# Side-chain swaps in a nanobody against a bacterial thioesterase-like protein

A surface that mixes aliphatic side chains with charged and hydrogen-bonding groups poses a chemical problem: a binder must cover the greasy parts without leaving polar groups buried and unpaired. The site examined here is such a surface, formed by helices, strands and loops of a bacterial fluoroacetyl-CoA-specific thioesterase-like domain-containing protein.

Target sequence: MSTNDLKPGLKAEIVTTVDDRLVVKHMGGDGVLSTPNMIGLMERAGIEAVQSHLPEGHTTVGFEVHVKHFGATPKGKKVTVRAELLEVDGRKLRFKVEAHDEDKKVGEGTHRRAIIAIQRKE

Starting nanobody (VHH): EVQLVESGGGLVQPGGSLTLSCAASGFTVSSNLMAWYRQAPGKKRELVAFIVDFDYTNYMDSVKGRFTISRDNAKNSVYLQMNSLRAEDTAVYYCAAIDVETLETSWGQGTLVTVSS

Here is the predicted structure of the unmutated complex.
Amino acid sequence: MSTNDLKPGLKAEIVTTVDDRLVVKHMGGDGVLSTPNMIGLMERAGIEAVQSHLPEGHTTVGFEVHVKHFGATPKGKKVTVRAELLEVDGRKLRFKVEAHDEDKKVGEGTHRRAIIAIQRKE
Amino acid sequence: EVQLVESGGGLVQPGGSLTLSCAASGFTVSSNLMAWYRQAPGKKRELVAFIVDFDYTNYMDSVKGRFTISRDNAKNSVYLQMNSLRAEDTAVYYCAAIDVETLETSWGQGTLVTVSS
Repeated sequence: MSTNDLKPGLKAEIVTTVDDRLVVKHMGGDGVLSTPNMIGLMERAGIEAVQSHLPEGHTTVGFEVHVKHFGATPKGKKVTVRAELLEVDGRKLRFKVEAHDEDKKVGEGTHRRAIIAIQRKE
Repeated sequence: EVQLVESGGGLVQPGGSLTLSCAASGFTVSSNLMAWYRQAPGKKRELVAFIVDFDYTNYMDSVKGRFTISRDNAKNSVYLQMNSLRAEDTAVYYCAAIDVETLETSWGQGTLVTVSS
């Protein structure tokens, strides 16, 4: 497996509107961005930051999430989720992840993914 | 017991469309990397598309814009929508589930797609 282009500093950003697929409705109302969906967007940003730098037939899978979700983002507002590759250790990758809404940072932390081969030699 | 059963293959004219289905049992499609592979006559089996973690999808270059992988968690099924089919898409198509910890692959039986006038 070649990872020659895989270096710290690779990044990706996802901007999306908080809609019914992404909310939790706790006590009524239209809902706010759920923690699991914020984490899912962070994972997707991590995949997107590195996928084009992997050999064909490879991808990454998440195995560690260490994040805080400290701001609420109401339905209808945009959230921006960013991932930046911090470290490459063999097949293991560590990312800085952040989430901001239109007004404030709402979450941050680290996320680790492992490179796997999904095309096998026959 | 893990099983994958493909369906939807057949004969179609160039420019036509087919939807392949893969019904899974013995595991949950939402918790695995799911993929479609194909094997044309005289060729090695090759990855066509995969879906993983929060519906991230990826495609081989020759099918981008024409093929769509998706899943329906309620039916525990994965699909491959194939549009604008070409003769070079002729192959046996296989559904696969890949255990991300062991890298073991479970395969379906395959479904033949023939694109021909």

All structures and binding changes are computed predictions, not measurements. Residues are numbered sequentially along each chain, not by an antibody scheme. Each mutant is made from, and compared with, the best design so far, called the incumbent.

## 1. Thr102Gln

Thr102Gln, in CDR3, is predicted to leave binding about the same and is not kept. Neither side chain makes a lasting contact with the target. Backbone hydrogen bonds appear from the binder's Arg45 and Leu47 to target Gln119, without evident benefit.

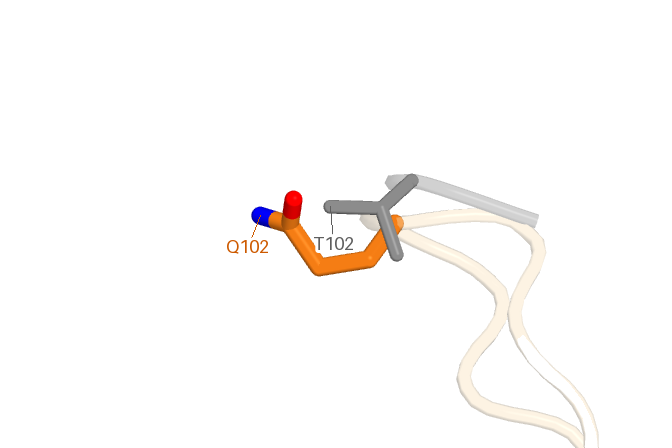
Thr102Gln, with the old side chain gray and the new one orange; target residues, blue in close-ups, are too distant to appear here. Throughout, dashed lines are the polar contacts of just the one model drawn; only those that persist from model to model count as bonds in the text.

## 2. Val100Glu

The CDR3 swap Val100Glu gives a large predicted gain and is carried forward. Glutamate lies against target Val61, as valine does, and forms no salt bridge, so its own contacts do not explain the gain. Elsewhere, binder Asn58 meets target Gln51, and binder Met60 and Asp61 engage target Glu56, while binder Asp53 loses its salt bridge to target Arg113. The broader footprint may account for the benefit.

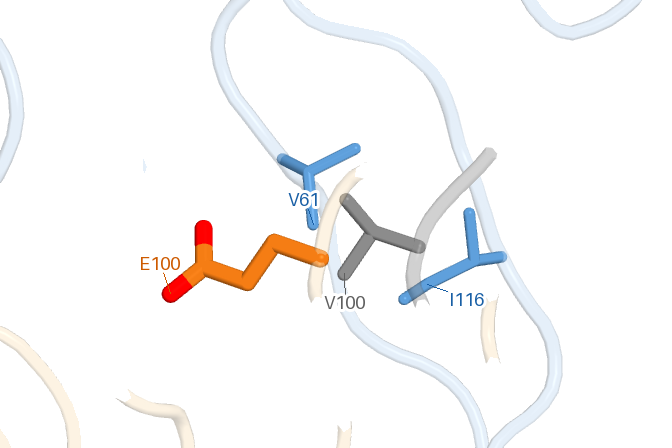
Val100Glu beside target Val61 and Ile116.

## 3. Phe54Ile

Phe54Ile, in CDR2, is predicted to impair binding greatly. Phenylalanine nestles among the target's helical residues Leu22, Asn37, Gly40, Leu41 and Arg44, with a backbone hydrogen bond to the last. Isoleucine instead touches target Glu43, Arg44 and Ile47. The shorter, branched side chain probably cannot fill the space that the ring occupies.

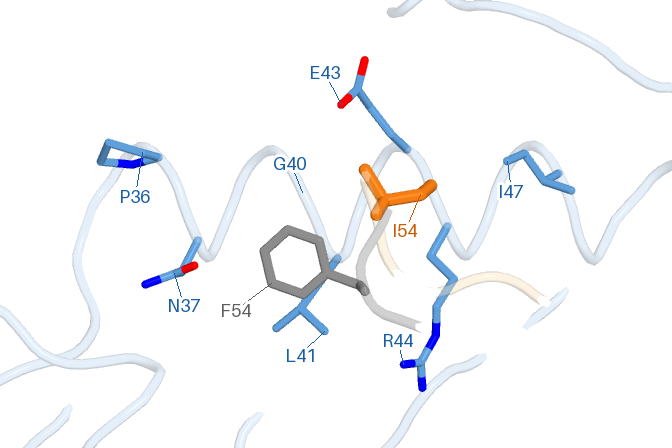
Phe54Ile among target Asn37, Gly40, Leu41, Glu43, Arg44 and Ile47.

## 4. Leu103Met

The CDR3 mutant Leu103Met comes out behind in the prediction. Methionine retains the contact with target Ile116, but the backbone hydrogen bond to target Arg120 disappears, as does the packing of binder Asn58 and Met60. Leucine may hold the loop in place better than a more flexible chain.

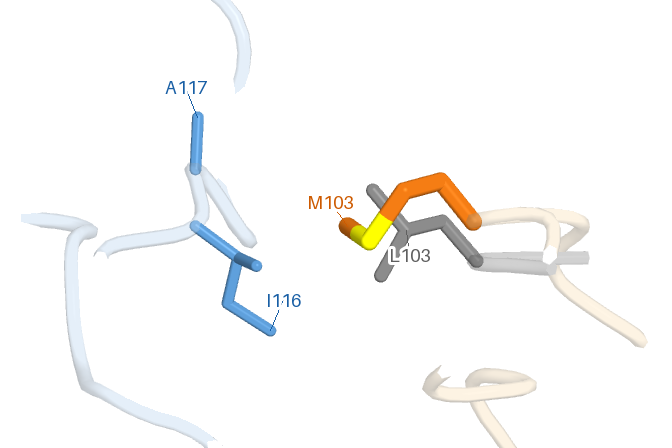
Leu103Met next to target Ile116 and Ala117.

## 5. Ile98Leu

Ile98Leu, also in CDR3, brings a large predicted loss. Isoleucine rests on target Ile118, whereas leucine meets target Ile116, and the binder loses contacts with target Gln51 and Glu56. Because the two side chains are isomers, shape seems to matter here beyond hydrophobicity.

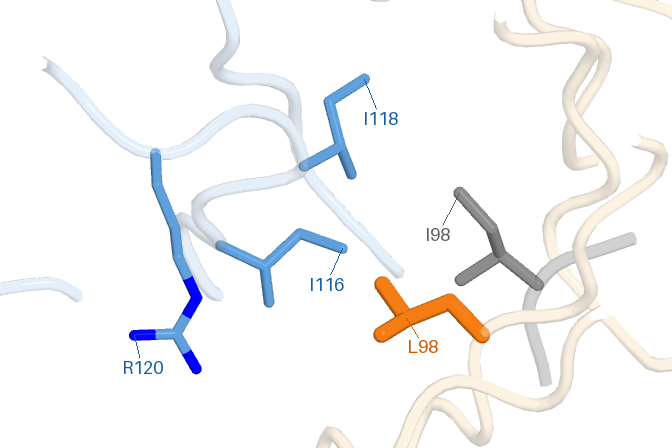
Ile98Leu with target Ile116, Ile118 and Arg120.

## 6. Ile98Met

At the same position, Ile98Met is expected to hurt binding. Methionine preserves the contact with target Ile118, which may explain why it costs less than leucine. Even so, packing against target Leu41, Gln51 and Glu56 is lost elsewhere.

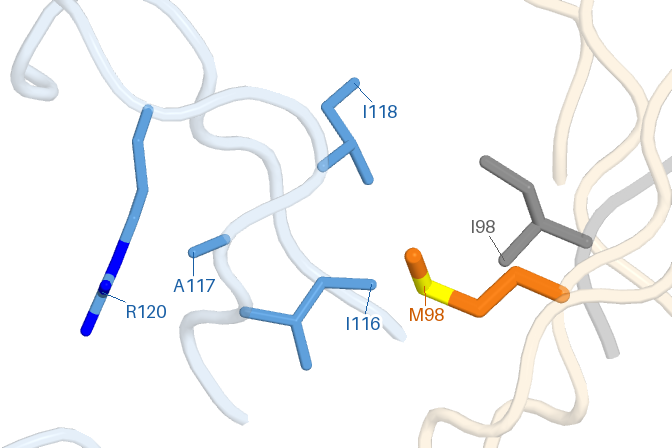
Ile98Met near target Ile116, Ala117, Ile118 and Arg120.

## 7. Phe54Arg

The CDR2 mutant Phe54Arg is predicted to bind far worse. It cannot be placed reliably on the target, so its contacts are unknown. A plausible cause is that it trades a well-packed ring for a positive charge beside target Leu41 and Arg44.

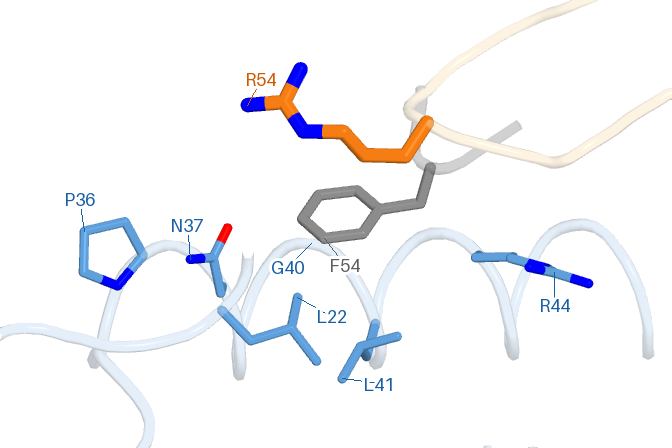
Phe54Arg laid onto the incumbent's pose, with target Leu22, Asn37, Gly40, Leu41 and Arg44.

## 8. Ile98Trp

Ile98Trp, in CDR3, falls far behind in the prediction. Like leucine, tryptophan contacts target Ile116 instead of Ile118. The nanobody shifts, and its Phe54 loses touch with target Asn37 and Leu41, suggesting that the bulky indole fits only at the expense of distant packing.

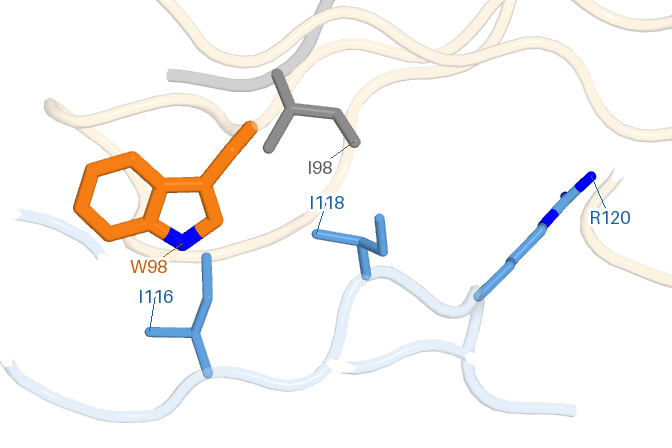
Ile98Trp alongside target Ile116, Ile118 and Arg120.

## 9. Leu33Phe

In CDR1, Leu33Phe is expected to hurt binding severely. Leucine sits against target Ile118, while phenylalanine reaches target Thr59, Val61 and Ile116 instead. Binder Phe54 also gives up target Asn37 and Leu41 and picks up Glu43. The new ring's contacts apparently do not repay those it disrupts.

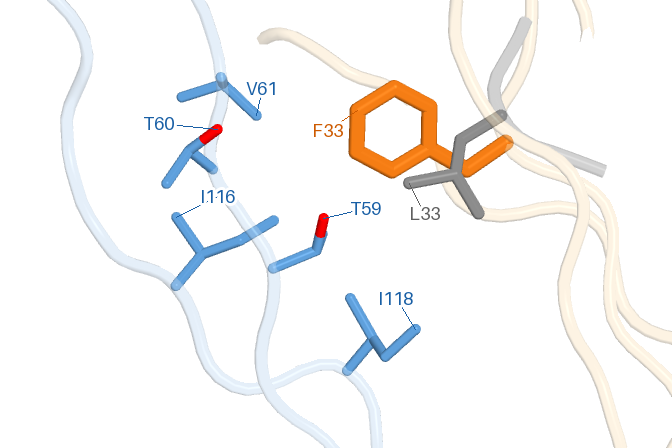
Leu33Phe facing target Thr59, Val61, Ile116 and Ile118.

## 10. Phe50Tyr

Phe50Tyr, in CDR2, is predicted to impair binding. The ring still covers target Thr59 and Ile118, and tyrosine adds hydrogen bonds to target Gln51 and Thr59. However, binder Phe54 loses its backbone hydrogen bond to target Arg44, and binder Tyr56 and Asn58 lose packing. Accommodating the hydroxyl may unsettle the rest of CDR2.

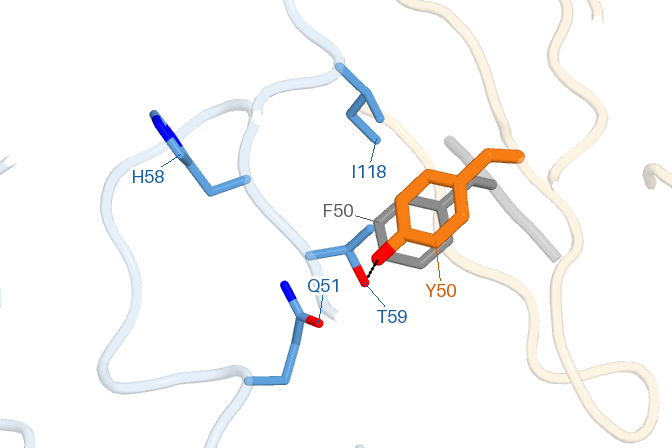
Phe50Tyr with target Gln51, His58, Thr59 and Ile118.

## 11. Tyr56Arg

A large predicted loss follows the CDR2 swap Tyr56Arg. Tyrosine lies along the target's helical Arg44, Ile47, Glu48 and Gln51, whereas the mutant yields no dependable bound structure. Arginine presumably substitutes poorly for the aromatic face and may be repelled by target Arg44.

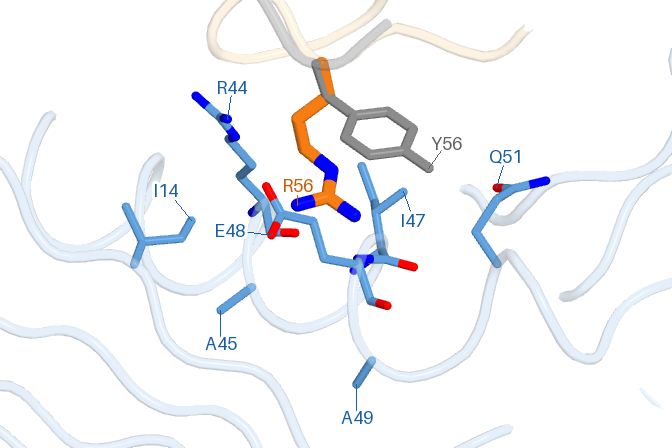
Tyr56Arg superimposed on the incumbent's pose, near target Arg44, Ile47, Glu48 and Gln51.

## 12. Tyr56Phe

Tyr56Phe comes out about level in the prediction, so the incumbent keeps tyrosine. Phenylalanine touches the same target residues, which suggests that this CDR2 position relies on the ring and can spare the hydroxyl.

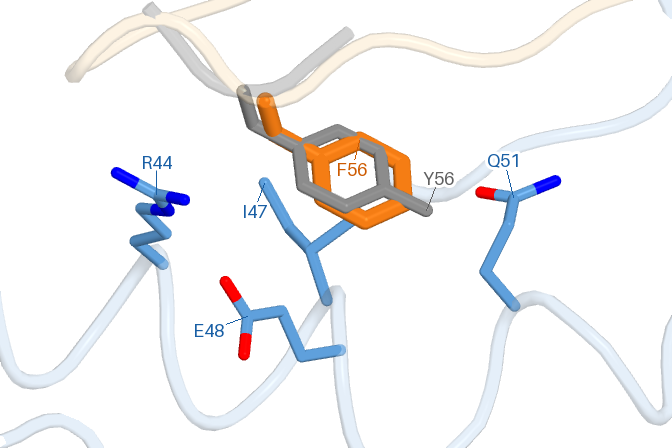
Tyr56Phe against target Arg44, Ile47, Glu48 and Gln51.

## 13. Glu100Leu

The CDR3 mutant Glu100Leu is predicted to bind much worse. Leucine still touches target Val61, but CDR2 loses contacts with target Arg44 and Gln51. Since valine and leucine both trail glutamate, this position may prefer a polar or acidic tip, although the local contacts do not show why.

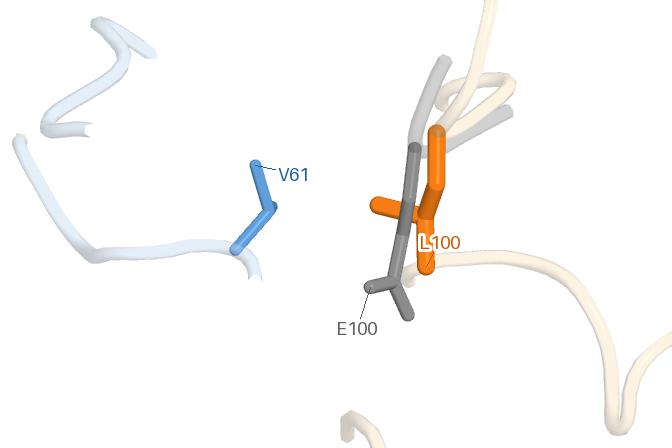
Glu100Leu beside target Val61.

## 14. Leu33Trp

Leu33Trp, in CDR1, produces a large predicted loss. As phenylalanine does, tryptophan leaves target Ile118 for Thr59, Val61 and Ile116, and binder Phe54 loses target Asn37 and Leu41. Binder Tyr37 also loses its hydrogen bond to the backbone of target Ile118. Both aromatic replacements seem too large for this position.

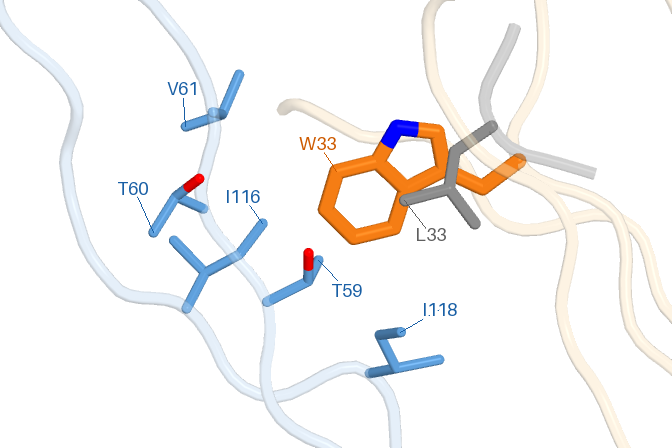
Leu33Trp among target Thr59, Val61, Ile116 and Ile118.

## 15. Val52Gln

Val52Gln, in CDR2, is predicted to improve binding and joins Val100Glu in the incumbent. Valine only grazes target Ile47. Glutamine packs against it and forms hydrogen bonds with target Thr59, Arg113 and the backbone of Thr60, while binder Asp53 regains its salt bridge to Arg113. The longer side chain probably helps by bringing an amide, both donor and acceptor, within reach of these polar groups.

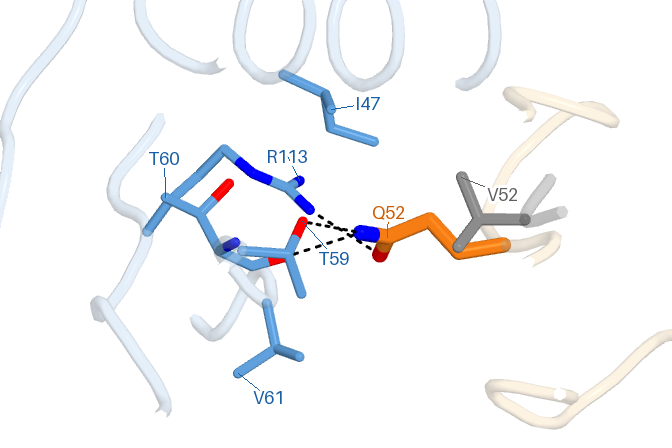
Val52Gln with target Ile47, Thr59, Thr60, Val61 and Arg113.

## 16. Thr105Met

The CDR3 swap Thr105Met is expected to make little difference and is not kept. Threonine only brushes target Lys121, whereas methionine lies against target Arg120. Backbone hydrogen bonds form from the framework to target Gln119, but binder Ile98 loses target Ile118, so gains and losses may cancel.

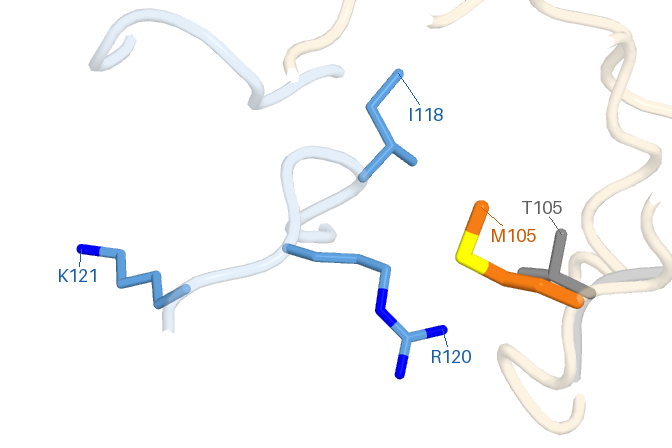
Thr105Met near target Ile118, Arg120 and Lys121.

## 17. Thr105Val

Thr105Val is predicted to bind about as well as the incumbent, which stays unchanged. Valine also exchanges the glancing contact with target Lys121 for packing against Arg120. This CDR3 position appears tolerant.

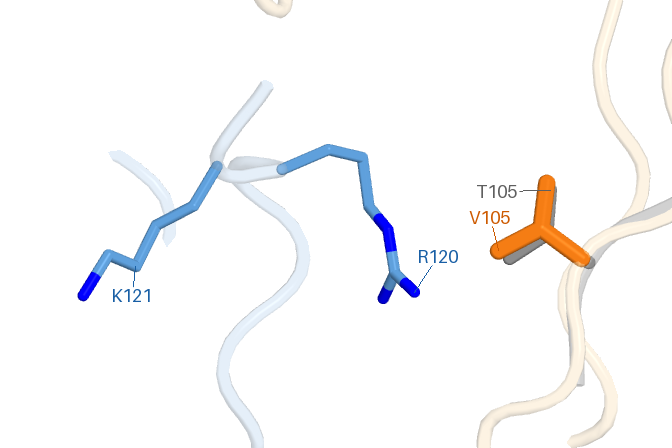
Thr105Val beside target Arg120 and Lys121.

## The final design and what the target favors

The best design carries Val52Gln and Val100Glu. It is predicted to bind far better than the starting nanobody, with a confidently modelled interface.

Final sequence: EVQLVESGGGLVQPGGSLTLSCAASGFTVSSNLMAWYRQAPGKKRELVAFIQDFDYTNYMDSVKGRFTISRDNAKNSVYLQMNSLRAEDTAVYYCAAIDEETLETSWGQGTLVTVSS

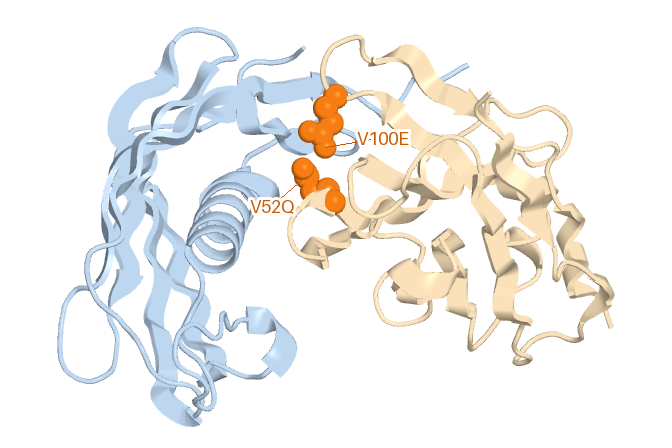
The final complex, with the target pale blue, the binder pale orange, and the Val52Gln and Val100Glu side chains as orange spheres.

The predictions favor two closely fitted patches with a polar link between them. On the target's helices, they favor aromatic rings from the binder: phenylalanine at 54, and tyrosine or phenylalanine at 56. Around target Ile116 and Ile118, they favor the binder's hydrophobic Leu33, Phe50, Ile98 and Leu103, supported by framework Tyr37 and Leu47, which are not varied here. Between the patches, binder Gln52 supplies hydrogen bonds to the target's strands. Glutamate is strongly preferred to valine or leucine at binder position 100, for reasons less clear, while positions 102 and 105 are indifferent to the swaps tried.

In the binder, the predictions disfavor aromatic bulk at 33, reshaping Ile98, methionine at 103, a hydroxyl on Phe50, isoleucine at 54, and arginine at 54 or 56. An added contact is a poor guide by itself: the salt bridge from binder Asp53 to target Arg113 appears with both predicted gains and predicted losses. The favored swaps add interactions while leaving both patches in place.